Nanobody substitutions against an archaeal nucleotidyltransferase domain-containing protein

The target is a nucleotidyltransferase domain-containing protein from Archaea: MKPKKILYENQEEVYDQAKDYLENILANCNCIKEAYIWASLVEGKFGVYETEYRNQTCSDIDLVIIMDEPVDIPKEWIFTKVEKSWFDLYNLGCFEYQGNKHQIDGLIVIPSKHDLDKMDKSLEGRLRRIF

The starting binder is a nanobody, numbered sequentially along its chain: QVQLVESGGGLVQAGGSLRLSCAASGSLGLIYAEGWYRQAPGKQRELVAVIGFDRTTKYADSVEGRSTISSDNAKNTVYLQLSSLKPEDTAVYYCNARVLEGASLDDYEDYWGQGTQVTVSS

Backbone model:
Amino acid sequence: MKPKKILYENQEEVYDQAKDYLENILANCNCIKEAYIWASLVEGKFGVYETEYRNQTCSDIDLVIIMDEPVDIPKEWIFTKVEKSWFDLYNLGCFEYQGNKHQIDGLIVIPSKHDLDKMDKSLEGRLRRIF
Amino acid sequence: QVQLVESGGGLVQAGGSLRLSCAASGSLGLIYAEGWYRQAPGKQRELVAVIGFDRTTKYADSVEGRSTISSDNAKNTVYLQLSSLKPEDTAVYYCNARVLEGASLDDYEDYWGQGTQVTVSS
């Protein structure tokens, strides 16, 4: 169960800083055709969880990364195998904001393999392009 | 908050065919798998067919060769075509969607429809 989240006061500032950071780390991979942010960062719900931990447990930055072929994936990206193998998920490291570390998760989407039309329809208007 | 609504069930004679529909609506995340399950009286719910975000399909042995799962992305609708129906296919059929609300495994959710009755008479 997710604890309540304390949202950052300036959602536009954190989005702009995250976008600049992401552009820099994604520019090092020639394999990327397009990249998008979605979920809490785009929805203005980015922040830090309030639980008993009152710790640095934070919203993730969620990306969709479009590649024609998953070649030359940076070695520092950590692969996370999803149970049914319907997609590939990577941890791209962390973005720091106001002393908090926010994990960056990248969902790899390959047009020749994955149903991009289904993704576009189900997420219509919920993706923001950054690359 | 994904809502799933099944339709197309009913009474059919053995050897007949039905097409079940499952329409998805609401505030969607990434739907990465959609499927049909069924439950006969006194039995556990069992998989009938699933179609994944990678376009792969899987069918239960009991319906392989007589069923087809397909998707109409423009309508956010998944279909199950059943043919050569047998009395053993009598069950409530449930639609399922597995949805990512973000790119994290912690944001994974299962959604289920209310079910539609299929009754096959001999």
């Amino acid at each position: 169960m997710k604890p309540k989240k304390i949202l950052y006061e300036n959602q536009e500032e954190v989005y702009d800083q995250a976008k600049d950071y992401l552009e820099n780390i994604l520019a090092n991979c020639n394999c990327i055709k397009e990249a998008y942010i979605w979920a809490s960062l785009v929805e203005g719900k980015f922040g830090v969880y309030e639980t008993e931990y009152r710790n640095q447990t934070c919203s993730d930055i969620d990306l969709v990364i479009i590649m024609d072929e998953p070649v030359d994936i940076p070695k520092e990206w950590i692969f996370t195998k999803v149970e049914k193998s319907w997609f590939d998920l990577y941890n791209l490291g962390c973005f720091e904001y106001q002393g908090n570390k926010h994990q960056i998760d990248g969902l790899i989407v390959i047009p020749s393999k994955h149903d991009l039309d289904k993704m576009d329809k189900s997420l219509e208007g919920r993706l923001r392009r950054i690359f | 908050q994904v809502q799933l609504v099944e339709s197309g069930g009913g009474l059919v004679q053995a050897g007949g065919s039905l097409r079940l529909s499952c329409a998805a609506s609401g505030s969607l995340g990434l739907i990465y798998a959609e499927g049909w399950y069924r439950q006969a009286p006194g039995k556990q719910r069992e998989l009938v067919a699933v179609i994944g975000f990678d376009r792969t399909t899987k069918y239960a042995d009991s319906v392989e060769g007589r069923s087809t799962i397909s998707s109409d992305n423009a309508k956010n609708t998944v279909y199950l075509q059943l043919s050569s129906l047998k009395p053993e296919d009598t069950a409530v059929y449930y639609c399922n969607a597995r949805v990512l609300e973000g790119a994290s495994l912690d944001d994974y959710e299962d959604y289920w429809g209310q079910g539609t009755q299929v009754t096959v008479s001999s």

All structures and changes in binding described here are predictions, not measurements.

The first round makes G52T in the binder's CDR2, and predicted affinity stays about the same. Glycine only grazes the target's W86, whereas threonine packs against it. There appears to be room for a small side chain here, but filling it brings no evident gain, so the starting sequence remains the working design.

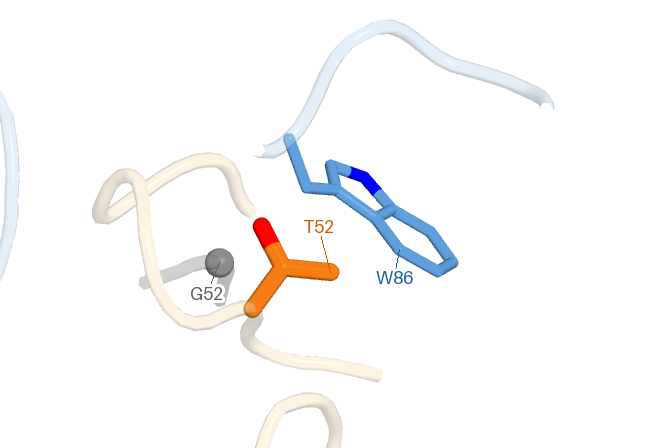
G52T beside the target's W86, with the old side chain in gray, the new one in orange and target residues in blue. These views use one predicted model apiece and draw its polar contacts as dashes; some don't hold up in repeat predictions, and the text doesn't count them.

Round two makes A103K in CDR3, and the modelled interface deteriorates sharply. The alanine rests against the target's strand residues D62 and D105, and its backbone hydrogen-bonds to D62. Lysine might seem a natural partner for two aspartates, yet the variant cannot be placed on the target with confidence. The likely difficulty is size, since a long side chain may not fit where the backbone approaches so closely. Alanine stays.

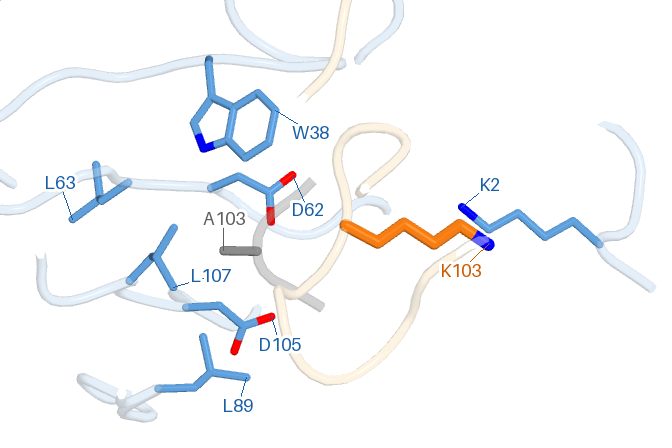
A103K laid onto the earlier design's pose, near the target's W38, D62, D105 and L107.

In round three, R55H in CDR2 is predicted to diminish binding greatly. The arginine hydrogen-bonds to the backbone of K113 and H114 in a target loop and lies against D115. With histidine, no reliable binding arrangement emerges. Arginine offers several hydrogen-bond donors at the end of a long arm, and the shorter histidine probably cannot reach the same backbone carbonyls. The substitution is dropped.

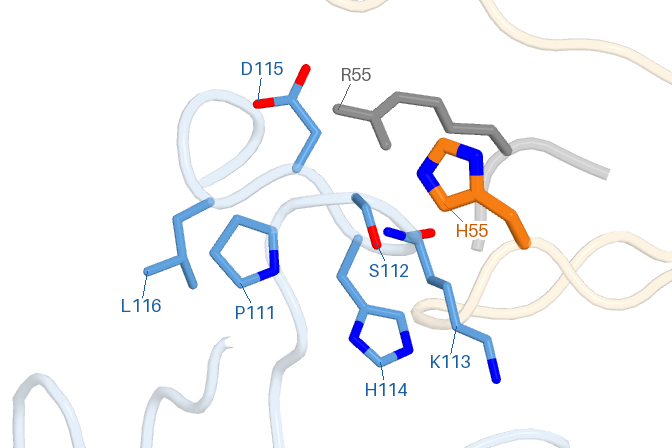
R55H beside the target's P111, K113, H114 and D115.

Round four tests the neighboring D54F, which comes out far behind in the prediction. The binder's aspartate packs against the target's W86 and K113, while the phenylalanine variant has no dependable placement. A ring could in principle stack on tryptophan, but it may be too bulky here, and it removes a negative charge near a lysine. The working design keeps D54.

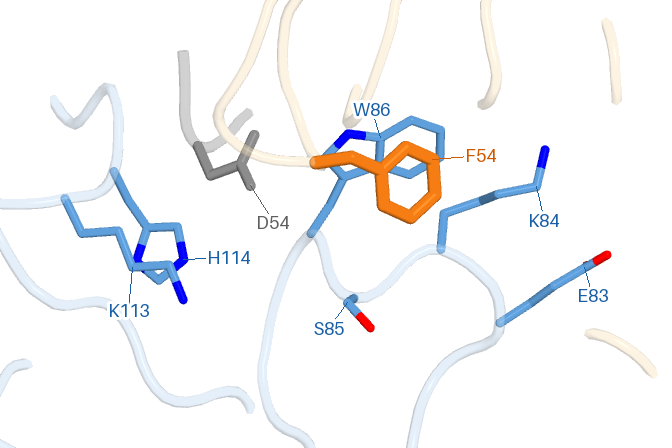
D54F laid onto the earlier design's pose, near the target's K84, W86, K113 and H114.

With F53L in round five, also in CDR2, predicted affinity falls steeply. The phenylalanine packs against the target's V109, H114, D115 and M119, and shares a backbone-to-backbone hydrogen bond with D115. Leucine keeps that bond but trades all of the packing for a contact with the target's K118. Hydrogen bonds from the binder's G29 to the target's S122 and from its framework S71 to the target's K118 also disappear. Hydrophobicity alone seems insufficient, and the broad ring may help seat the surrounding loops. Phenylalanine is retained.

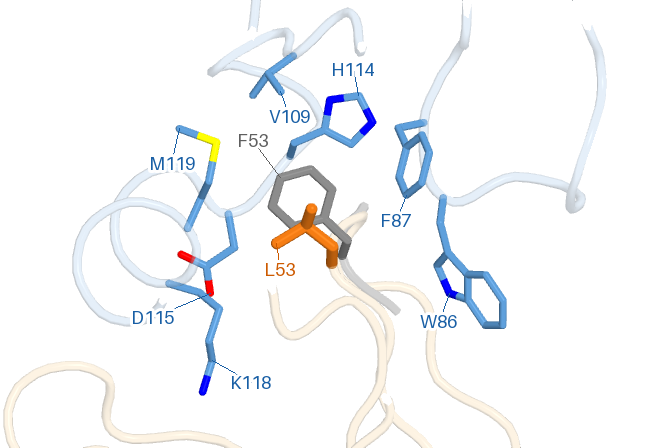
F53L among the target's V109, H114, D115, K118 and M119.

Round six returns to CDR2 with R55I, and the variant is far inferior by the score. Arginine's hydrogen bonds to the target's K113 and H114 cannot be made by a hydrocarbon side chain, and the complex is no longer modelled with confidence. Taken with the histidine result, this suggests that the position needs both reach and hydrogen-bond donors. R55 remains.

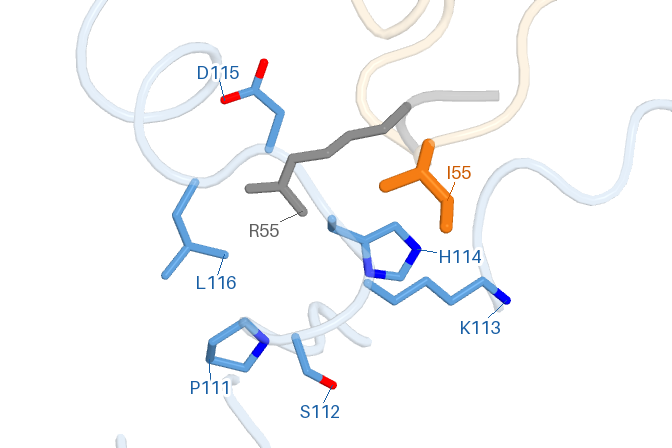
R55I laid onto the earlier design's pose, beside the target's P111, K113, H114 and D115.

Round seven makes L28S in CDR1, and the modelled interface improves. Serine gives up leucine's packing on the target's helix residue S122 but keeps the backbone hydrogen bond to R126. Around it, the binder's S27 and I31 gain hydrogen bonds to S122, while G29 loses its bond and I31 its packing there. In CDR3, L100 gains contact with the target's L107. A smaller, polar residue plausibly lets CDR1 settle more favorably against the helix. L28S enters the working design.

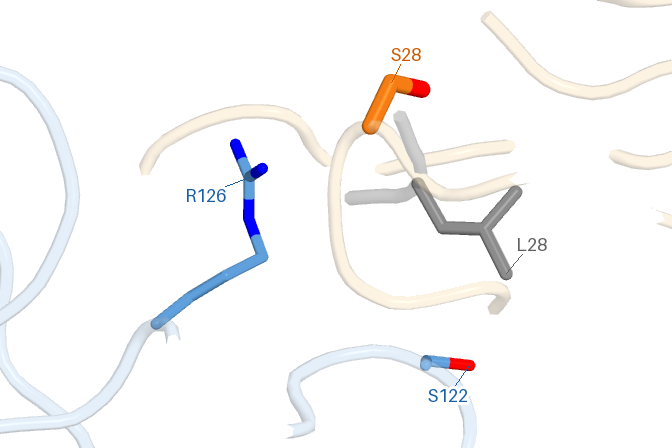
L28S beside the target's S122 and R126.

Round eight combines Y32F+G102S+E109Y, and predicted affinity rises. In CDR1, phenylalanine packs on the target's W86 and F87 just as tyrosine does, so the hydroxyl is not needed for those contacts. In CDR3, serine 102 lies against the target's D62, which glycine only brushes, and position 109 has no lasting target contact before or after. The binder's D106 also gains a salt bridge to the target's R54, and its D107 no longer sits close to the like charges of the target's D60 and D62. Better charge pairing may contribute, but no single substitution can be credited. All three are carried forward.

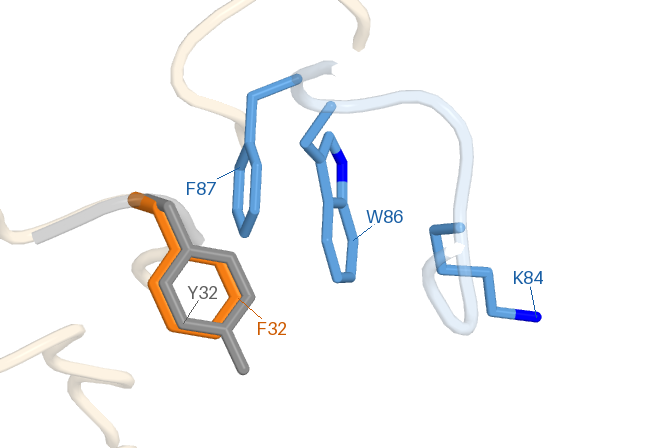
Y32F beside the target's K84, W86 and F87.

In round nine, D106E in CDR3 leaves the modelled interface about as good as before. Aspartate both packs on the target's R54 and forms a salt bridge with it, while the longer glutamate keeps only the packing. That this loss matters so little suggests the ion pair is not a major anchor. The working design is unchanged.

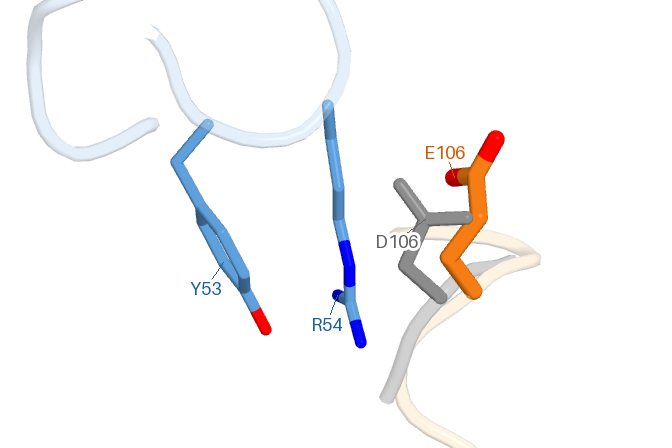
D106E beside the target's Y53 and R54.

Round ten makes L30F in CDR1, which comes out behind in the prediction. Leucine packs on the target's helix residues M119 and L123. Phenylalanine keeps both and also reaches the target's W38 and L107, but the binder's L100 loses its own contact with L107. The larger ring may be crowding a neighbor out of a shared hydrophobic patch, so that touching more residues does not yield a better fit. Leucine stays.

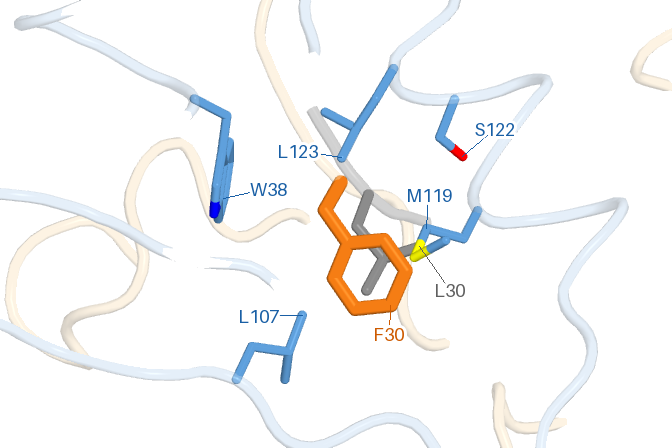
L30F among the target's W38, L107, M119 and L123.

L105P, in CDR3, makes little difference to predicted affinity in round eleven. Leucine packs on the target's T80, V82 and L89. Proline keeps T80 and L89 and lets go of V82, while the binder's A103 gains contact with the target's G106. This patch seems to accept either compact nonpolar residue, and with no clear advantage the proline is not adopted.

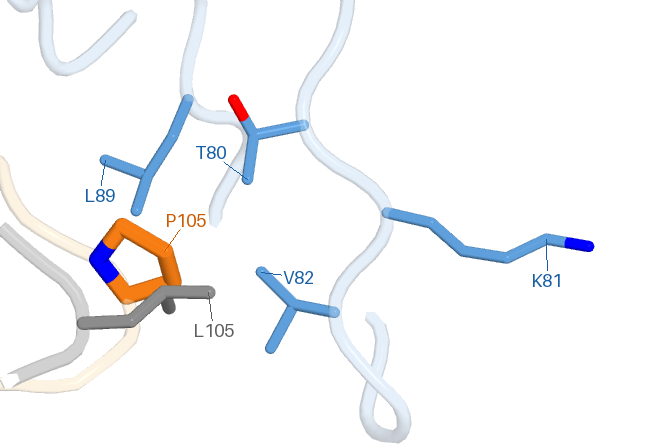
L105P near the target's T80, V82 and L89.

Round twelve tries S27Q in CDR1, and the variant is roughly level by the score. Glutamine loses serine's hydrogen bond to the backbone of the target's S122 but preserves the bond from its own backbone to R126. The serine hydroxyl therefore appears dispensable, although nothing is gained by replacing it, and S27 is kept.

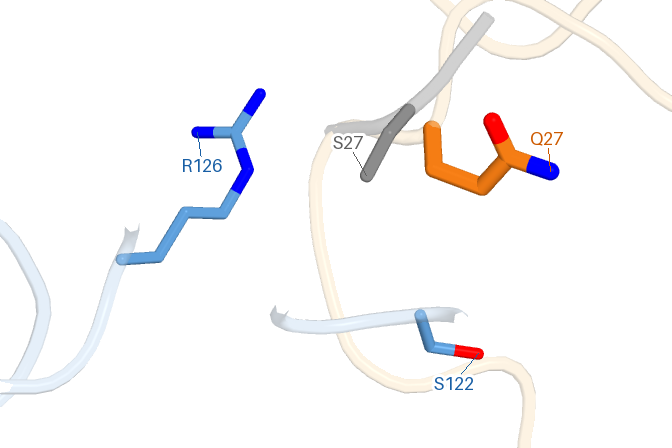
S27Q beside the target's S122 and R126.

In round thirteen, Y108Q in CDR3 is predicted to boost binding. Tyrosine makes only glancing contact with the target's E83, and glutamine has no persistent target contact at all. Nearby, the binder's A103 gains packing on the target's G106. That contact also appears with L105P without benefit, so the contacts do not explain the gain, which may be an indirect effect on the loop's shape. Y108Q joins the working design.

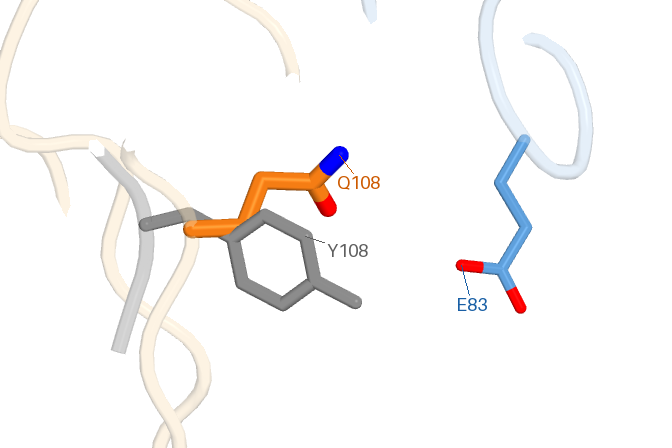
Y108Q near the target's E83.

Round fourteen makes F53V in CDR2, and the modelled interface deteriorates severely. In place of phenylalanine's packing on the target's V109, H114, D115 and M119, there is no trustworthy binding arrangement. Valine is smaller still than the leucine tried earlier, and both results point to a site that needs a large, flat side chain. F53 is retained.

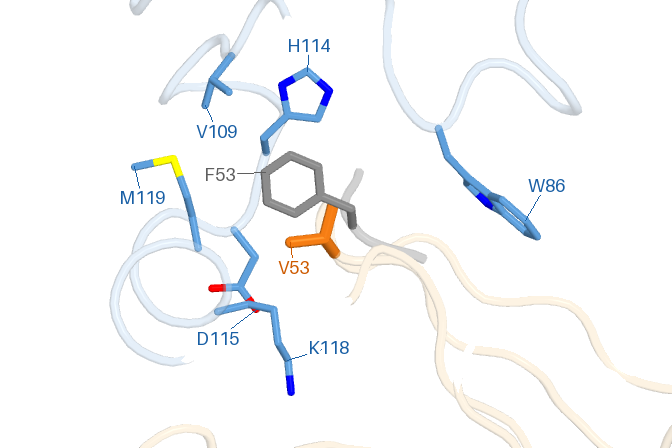
F53V laid onto the earlier design's pose, among the target's V109, H114, D115 and M119.

Round fifteen combines S102D+S104A+L105Y in CDR3, and predicted affinity falls. Serine 102 is only lightly in touch with the target in the current model, whereas aspartate forms a salt bridge with the target's K2 but also presses against the like-charged D62. Position 104 makes only marginal contact as either residue. At 105, leucine packs on the target's T80, V82, F87 and L89, while tyrosine keeps only V82. The binder's L100 and A103 also lose contact with the target's W38 and G106, respectively. Charge repulsion and poorer packing are both plausible causes, but they cannot be separated, and none of the three is kept.

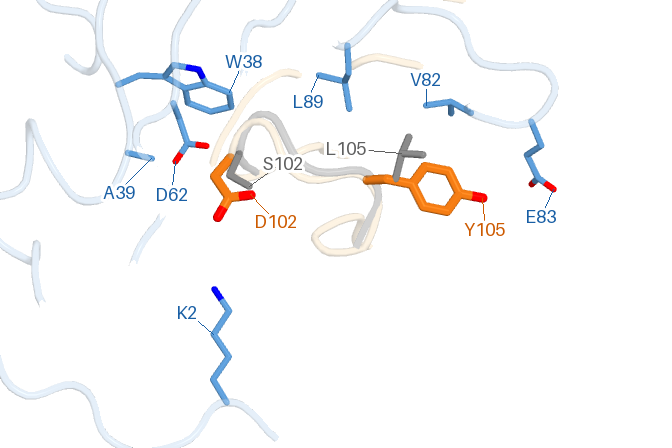
L105Y and S102D near the target's K2, D62, V82 and L89.

The best design overall carries L28S+Y32F+G102S+Y108Q+E109Y. It has a confidently modelled interface and comes out far ahead of the starting nanobody in the prediction: QVQLVESGGGLVQAGGSLRLSCAASGSSGLIFAEGWYRQAPGKQRELVAVIGFDRTTKYADSVEGRSTISSDNAKNTVYLQLSSLKPEDTAVYYCNARVLESASLDDQYDYWGQGTQVTVSS

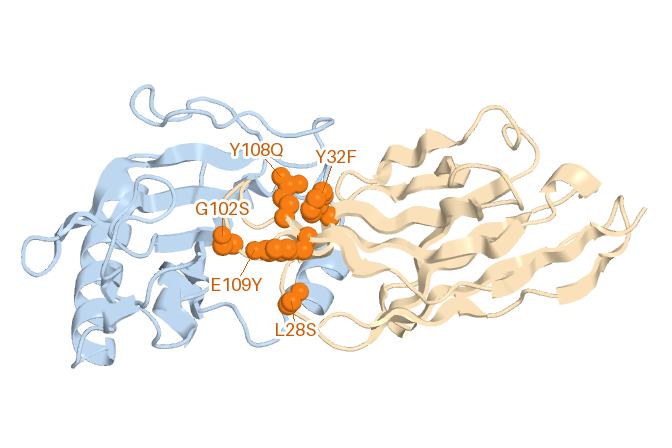
The whole final complex, with the target in pale blue, the binder in pale orange and side chains that differ from the start as orange spheres.

Against this target, the predictions favor above all an intact CDR2: phenylalanine at 53 against the target's V109, H114, D115 and M119, aspartate at 54 beside W86 and K113, and arginine at 55 reaching the backbone of the loop from P111 to H114. In CDR1 they favor a small polar residue at 28, leucine at 30 on the target's M119 and L123, and a retained aromatic ring at 32 on W86 and F87. The binder's E34, S71 and N73 form polar contacts with the target's K118, though these positions are untested.

In CDR3, the favored pattern is a small alanine at 103 beside the target's D62 and D105, compact nonpolar residues at 100 and 105, and glutamine rather than tyrosine at 108, with acidic residues at 106 and 107 lying near the target's R54. Binder positions 27, 52, 105 and 106 tolerate the single substitutions tried. The predictions argue against smaller aliphatic residues at 53, shorter side chains at 55, added bulk at 30, 54 or 103 and, less certainly, a negative charge pressed against the target's D62.